The target is a GGDEF domain-containing protein from Chloroflexota.

Target sequence: MNQDALQRALLEGAGNPALLDPATGALSREAFILRVEEAAALGARLGYGIAAVVIEVQWPPPGTLLDAVLGELVDRVWAQGRRSDSIARLAVNRLALLLPATDRYGAARTATRLERLLSEPCRVGPRAVWPRLSLKVAGTPAGQPAAAADVLAVVDPC

Starting minibinder: RRIRPRVLRYEVYEDDGERRLSVSIYEEDDDGNVSLKIVNYDLYEEDDDDDDDDDVFRVPFYDNDGRERTVRVRVRRR

The two are predicted to dock like this:
Amino acid sequence: MNQDALQRALLEGAGNPALLDPATGALSREAFILRVEEAAALGARLGYGIAAVVIEVQWPPPGTLLDAVLGELVDRVWAQGRRSDSIARLAVNRLALLLPATDRYGAARTATRLERLLSEPCRVGPRAVWPRLSLKVAGTPAGQPAAAADVLAVVDPC
Amino acid sequence: RRIRPRVLRYEVYEDDGERRLSVSIYEEDDDGNVSLKIVNYDLYEEDDDDDDDDDVFRVPFYDNDGRERTVRVRVRRR
């Protein structure tokens, strides 16, 4: 399996496997990038910021239990979020919530609310699972118009 | 050094017959960068002081720089 074969597969299936993460229902990394660019362009025109909250699950480790926990977290975010918000899986243990029309300080308030929502145990079969999480905020500084760069760093944190 | 982690919330819960502590830790640097960490800590005898009013636990976590830090969590007794 080489890069040419992978690139061909992505081009042929551009709308299907590149859109959603099947384990969680969250957006794929590529779909998230497109949403960031769209929200940043709109924010720049309208004078609004853009932000993201990155959710990293540090326990449980990669595997079926982690996938179940991430799916539960995605469901919780969807139940409480605005329709304009998007949640994506950026890596095996990382989710990102995109917050259009929101600056860095608004994202910090959202992260605080998410902490309450995400601190509840996840039900996986008969078990209650208490994950270890880290939430980090990225976003437009207050009083500045949106740029995609304000949040795109979360896509490649290294 | 100026950035001091702060306990935002804690909850005592029971998992498989053992008492545990869930702690939410808030950090904000001078530039306004915010992070929150949710960690779990076992409440078994090695940290148990015999304080009739409250028990105080030193809960370890890793900060944004990867350094191990602790926060003090005062857990009320019943």

All structures and outcomes here are computed by a prediction model, and real binding may differ.

## Design 1

What happens when the starting binder receives R9K in its first strand?

Predicted binding is sharply reduced. The binder's R9 lies against the target helix, forming a salt bridge with E115 and a hydrogen bond to S119, despite the like charge of R116 nearby. With lysine, the model cannot place the binder reliably. Charge alone seems insufficient: arginine's longer reach and broad guanidinium group may let it engage both partners at once.

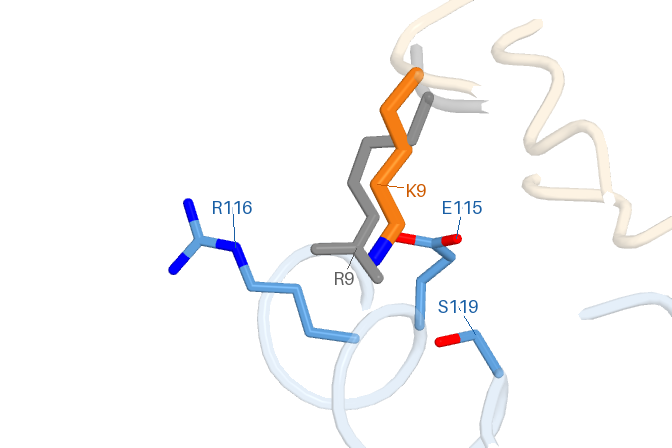
R9K beside target E115, R116 and S119, with the old side chain in gray, the new one in orange and target residues in blue. In every panel, a dashed line is a polar contact in that particular model; the discussion ignores those that don't recur across predictions.

## Design 2

How does R9K fare together with V34I, in the binder's third strand?

The pair is predicted to diminish binding greatly. The binder's V34 rests on target A108 and V137 and makes a backbone hydrogen bond with V137. Isoleucine keeps a branched, hydrophobic side chain there, but no dependable complex emerges. R9K alone has the same effect, so we learn little about V34I.

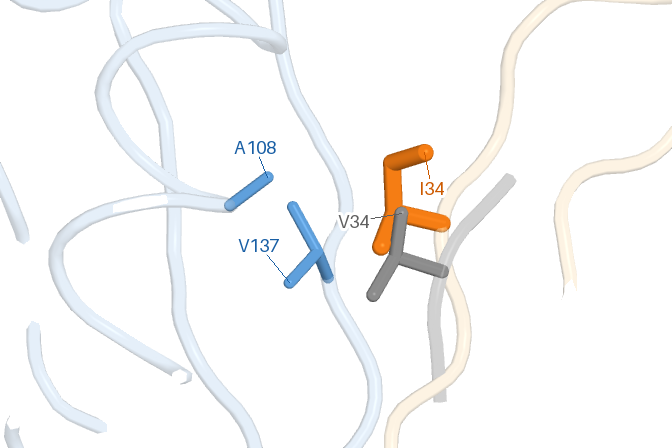
V34I with target A108 and V137.

## Design 3

What does N64S, in a binder loop, do?

It is predicted to be beneficial. The binder's N64 only grazes target K136, and the smaller serine has no lasting contact with the target, so the contacts do not explain the gain. This design becomes the current lead, carrying N64S forward.

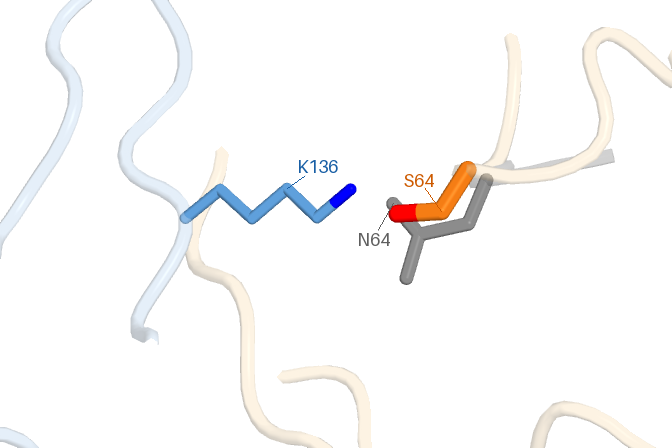
N64S near target K136.

## Design 4

With N64S in place, what is the effect of R9K?

Predicted binding falls steeply. In the current lead, the binder's R9 still links target E115 and S119, and lysine again leaves the binding position uncertain. The distant loop substitution evidently does not relieve the dependence on arginine.

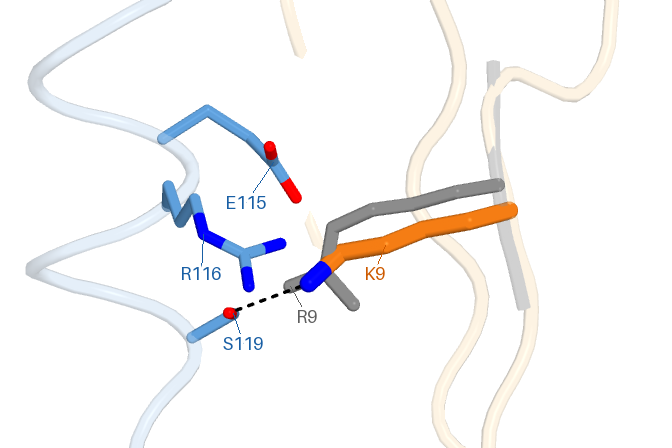
R9K with target E115, R116 and S119.

## Design 5

What follows from combining R9Y with the loop substitution D31E?

Together they are predicted to be strongly deleterious, and no reliable complex forms in the model. Tyrosine can donate a hydrogen bond but cannot replace the salt bridge to target E115. The binder's D31 only brushes target R104, and glutamate keeps its charge. R9Y is the likelier cause, although this design does not separate the two.

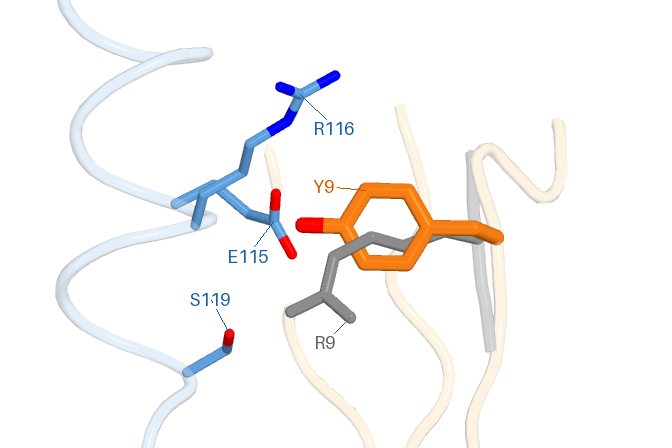
R9Y, overlaid on the earlier design's pose, with target E115, R116 and S119.

## Design 6

How do L8Y in the first strand and L36A in the third affect the current lead?

Predicted binding is greatly reduced. The binder's L8 touches target E115, while L36 sits against A111, E115 and L135 and pairs its backbone with L135. After the substitutions, the binder has no well-defined placement. Alanine may leave a hollow between the target's helix and strand, or tyrosine may crowd the helix; either could be responsible.

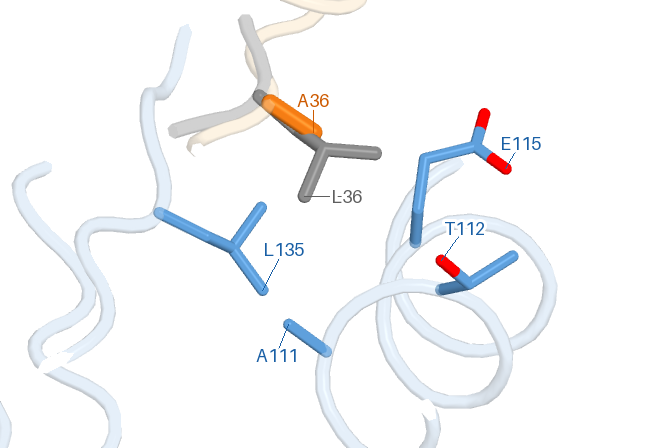
L36A, superimposed on the earlier design's pose, with target A111, T112, E115 and L135.

## Design 7

What if the third strand receives I38L?

This is predicted to diminish binding. The binder's I38 contacts target E115, S119 and L133. Leucine keeps the latter two and the backbone hydrogen bond with L133, but loses E115. The binder's R9 also shifts its packing from E115 to R116, and N40 loses its hydrogen bond to the backbone of target W130. The two side chains are isomers, so shape probably matters: isoleucine branches next to the backbone, which suits a strand.

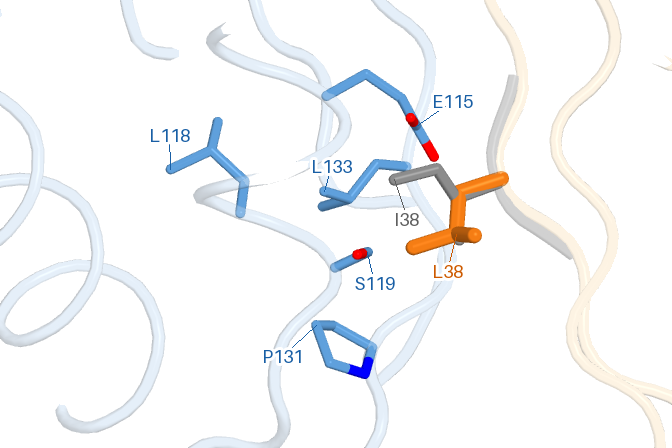
I38L among target E115, L118, S119, P131 and L133.

## Design 8

How does the binder respond to Y13I in its first strand?

Predicted binding is much reduced. Both tyrosine and isoleucine touch target W130, but the binder's N40 now loses its hydrogen bonds to the backbone of W130 and P131. A flat aromatic ring may support the fit against this target loop in a way that a compact aliphatic group cannot.

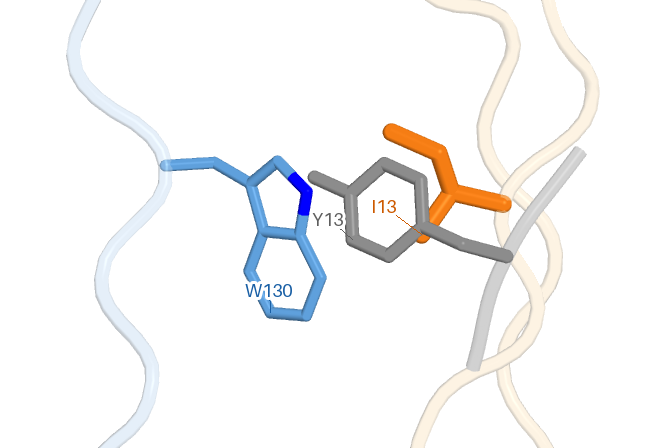
Y13I beside target W130.

## Design 9

What is the result of R9K with K37R, in the third strand?

The combination is predicted to be highly deleterious. The binder's K37 lies against target S134, and arginine preserves its charge and long chain, yet the model finds no convincing arrangement. Losing R9's hold on target E115 and S119 is enough to account for that, leaving K37R unresolved.

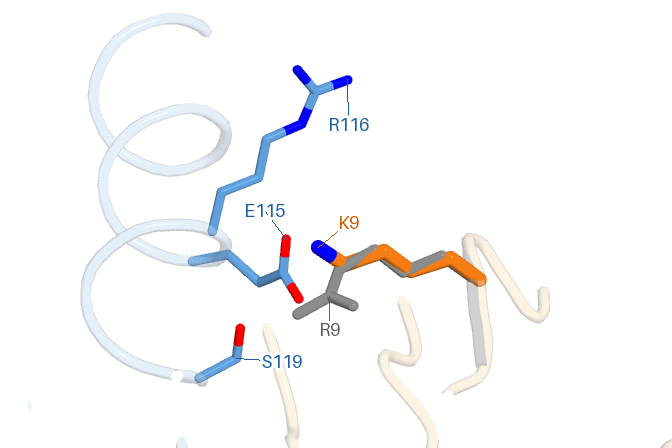
R9K, placed on the earlier design's pose, with target E115, R116 and S119.

## Design 10

And if R9K is paired with D15R, further along the first strand?

A large drop in binding is predicted. The binder's D15 contacts target W130, and arginine could in principle stack on that ring. No trustworthy complex is available to show whether it does. With R9K present, the loss cannot be assigned to the charge reversal at position 15.

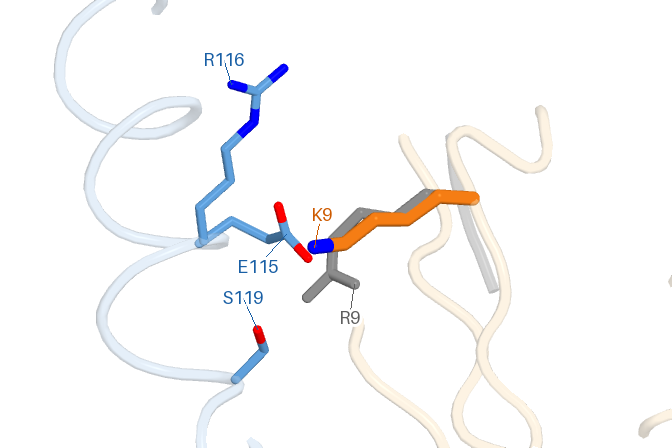
R9K, laid over the earlier design's pose, with target E115, R116 and S119.

## Design 11

What do E14K in the first strand and V34I in the third do together?

Predicted binding is reduced. Binder position 14 only skims target W130, whichever charge it carries. I34 keeps the contact with target A108 and the backbone bond with V137, and adds packing against V137. These contacts do not explain the decline, and neither substitution can be singled out.

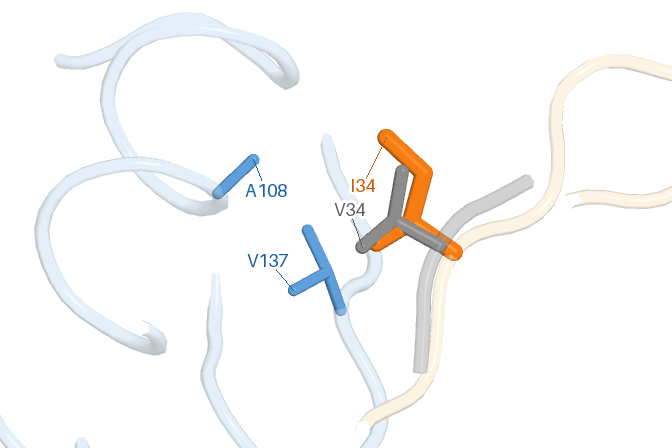
V34I next to target A108 and V137.

## Design 12

How does the first strand respond to R9K plus Y13E?

The pair is predicted to diminish binding severely, with the binder's position left unresolved. It removes both the arginine serving target E115 and S119 and the ring resting on target W130. Glutamate is a poor chemical stand-in for that ring, but R9K masks its individual effect.

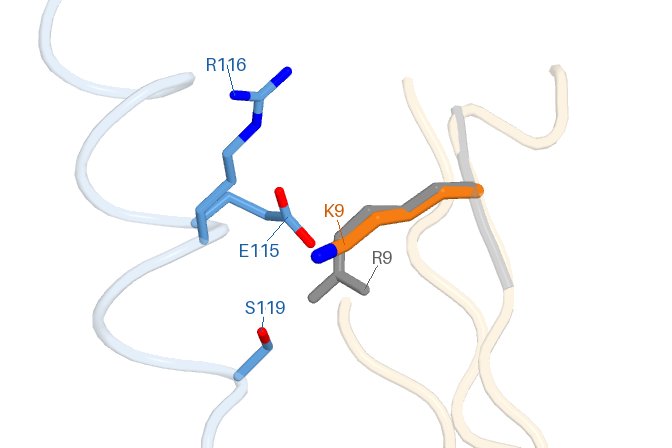
R9K, mapped onto the earlier design's pose, with target E115, R116 and S119.

## Design 13

What happens with R9S and the third-strand substitution N40Y?

Predicted binding is far weaker, and the model settles on no reliable complex. Serine is uncharged and probably too short to span target E115 and S119. Tyrosine replaces the binder's N40 amide, which hydrogen-bonds to the backbone of target W130 and P131. Earlier results make position 9 the main suspect, though the bulky ring may contribute.

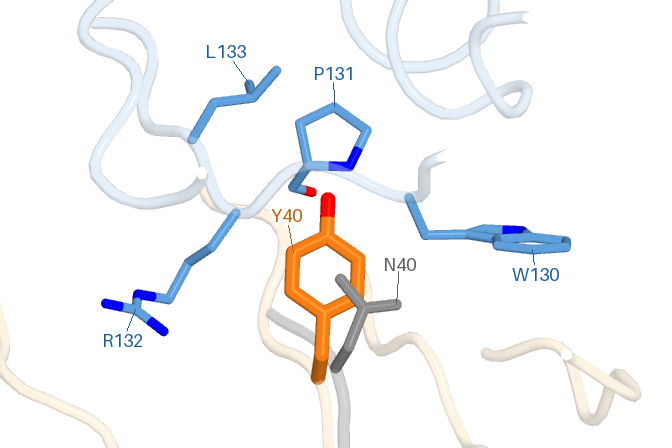
N40Y, overlaid on the earlier design's pose, with target W130, P131, R132 and L133.

## Design 14

What does R9Y do on its own?

It is predicted to be very deleterious, again leaving the binder without a dependable placement. D31E is therefore not needed to explain design 5. Lysine offers charge and tyrosine a long hydrogen-bond donor, but apparently neither reproduces arginine's combined fit to target E115 and S119.

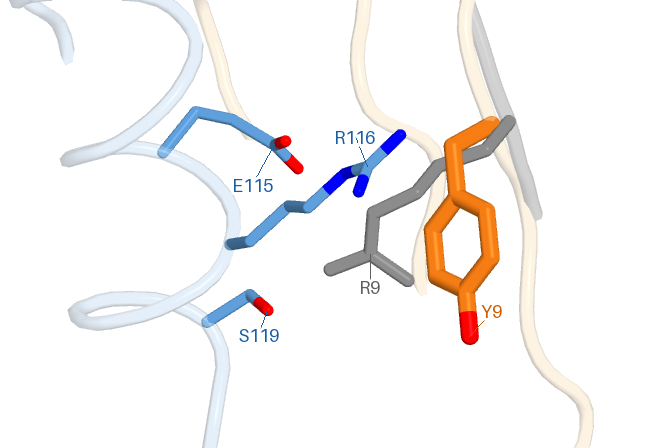
R9Y, superimposed on the earlier design's pose, with target E115, R116 and S119.

## Design 15

How do R20F in the second strand and N40P in the third affect binding?

They are predicted to boost it. The binder's R20 has no persistent target contact, whereas F20 lies against W130. P40 gives up asparagine's hydrogen bonds and instead packs against target W130, P131 and R132. Elsewhere, the binder's V39 loses contact with R132 and R9 gains packing with R116.

Nonpolar packing around the tryptophan plausibly outweighs the lost bonds, which also suggests that their loss is not the whole story in design 8. Neither substitution can take sole credit, and both enter the current lead.

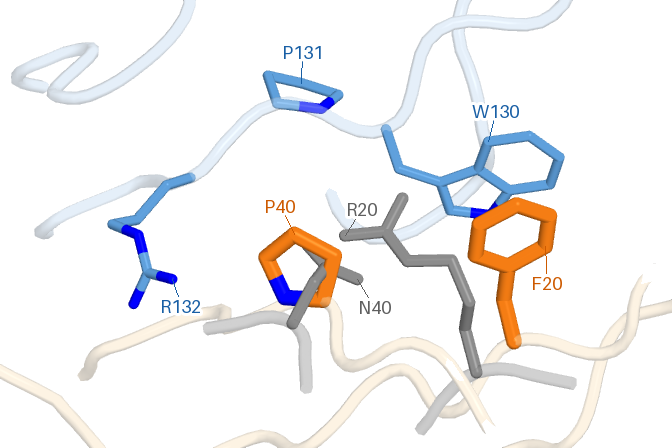
N40P and R20F around target W130, P131 and R132.

## Design 16

What comes of adding D15A in the first strand and L36I in the third?

Predicted binding is improved. In the current lead, the binder's D15 only lightly touches target R123, A128 and W130; alanine packs against W130. I36 retains leucine's contacts with target A111 and L135, including the backbone bond, and also reaches E115. The binder's D16 gains a salt bridge to R123, Y13 meets E120 and L8 meets E115, while R9 loses its packing on E115 and K37 a hydrogen bond to S134.

A small nonpolar group may suit the tryptophan better than a carboxylate, and isoleucine may suit the strand, but their contributions are not separated. This becomes the current lead, with both substitutions retained.

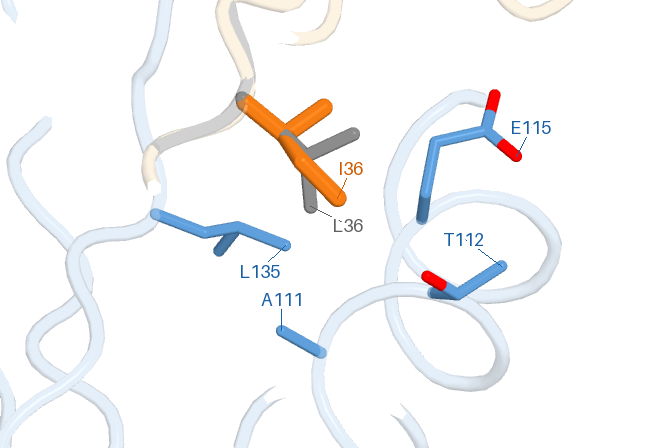
L36I among target A111, T112, E115 and L135.

## Design 17

What is the effect of I38V in the third strand?

Predicted binding is essentially unchanged, so the current lead stays. Valine gives up contact with target E115 and L118 but keeps S119, L133 and the backbone bond, while the binder's R9 regains packing on E115. Since leucine also loses E115 and fares worse, the branching shared by valine and isoleucine may matter more than that contact.

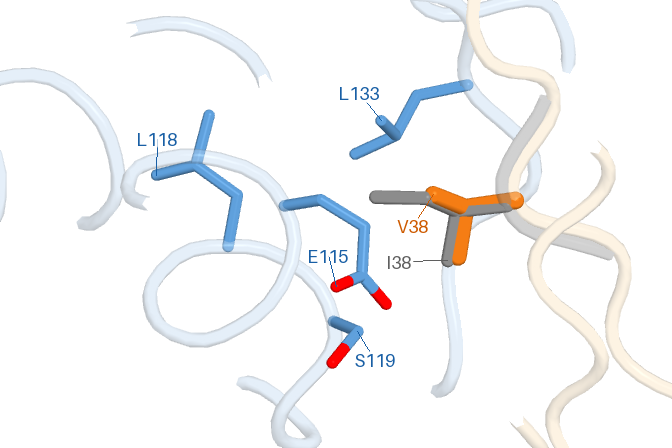
I38V with target E115, L118, S119 and L133.

## Design 18

What do S22V in the second strand and K37H in the third achieve?

The pair is predicted to be about neutral and is not carried forward. The binder's S22 grazes target S119, and valine makes only glancing contact with S119 and W130. H37 exchanges lysine's packing against target S134 for a hydrogen bond, and the binder's R9 again packs on E115. Both positions appear tolerant, though opposing effects could cancel.

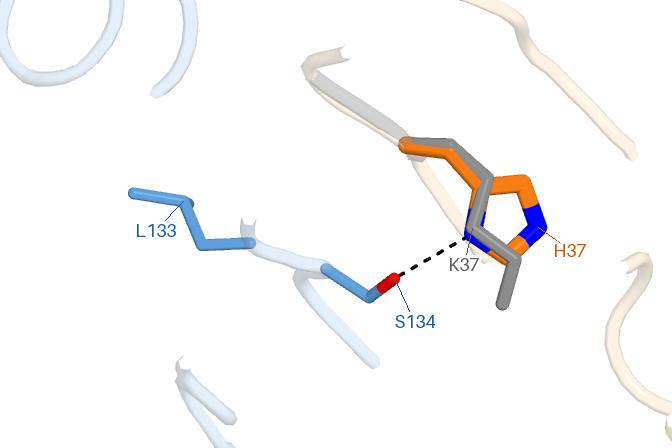
K37H beside target L133 and S134.

## Design 19

How does the binder respond to Y13R in the first strand and S24Q in the second?

Predicted binding is drastically reduced, and the binder docks differently. Its Y13 lies against target E120, P121 and W130, whereas R13 forms a salt bridge with E115 and touches R116. Its S24 hydrogen-bonds to target E115, whereas Q24 bonds to T112. The new arginine may draw the binder toward E115, or glutamine may be too long for serine's place. Either way, new polar contacts do not make up for the altered fit.

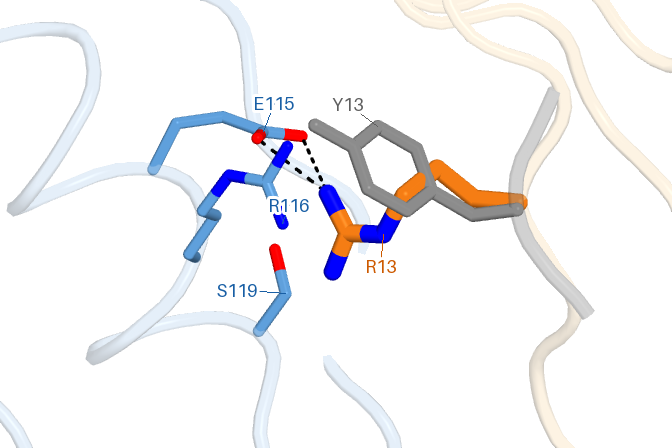
Y13R with target E115, R116 and S119, the old binder being laid onto the new pose.

## What the predictions favor

The best overall is design 16, carrying D15A, R20F, L36I, N40P and N64S. Its modelled interface is confident, and its predicted binding is much improved over the start.

Final sequence: RRIRPRVLRYEVYEADGERFLSVSIYEEDDDGNVSIKIVPYDLYEEDDDDDDDDDVFRVPFYDSDGRERTVRVRVRRR

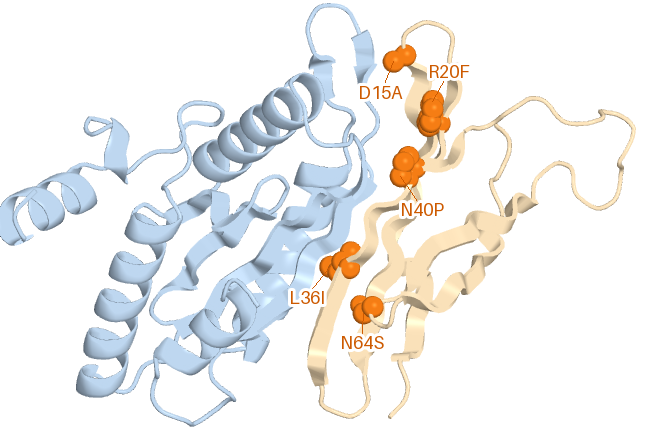
The final complex, with the target in pale blue, the binder in pale orange and side chains that differ from the start as orange spheres.

The predictions favor a binder whose third strand pairs with the target's backbone, through V34 with V137, I36 with L135 and I38 with L133. Branched hydrophobic side chains suit this strand, with isoleucine or valine preferred over leucine at 38.

Against the target helix, they favor arginine at binder position 9, engaging E115 and S119; every design that replaces it fares far worse. The binder's L8 and S24 also contact E115. Around target W130, they favor rings and nonpolar surface, supplied by Y13, A15, F20 and P40, with the binder's D16 forming a salt bridge to neighbouring R123.

The clearest things to avoid are replacing R9 and removing the ring of Y13. L8Y with L36A, E14K with V34I, and Y13R with S24Q are also predicted to be deleterious, though only as pairs. Preserving charge or hydrophobicity is no guarantee here, because side-chain shape appears to matter as well.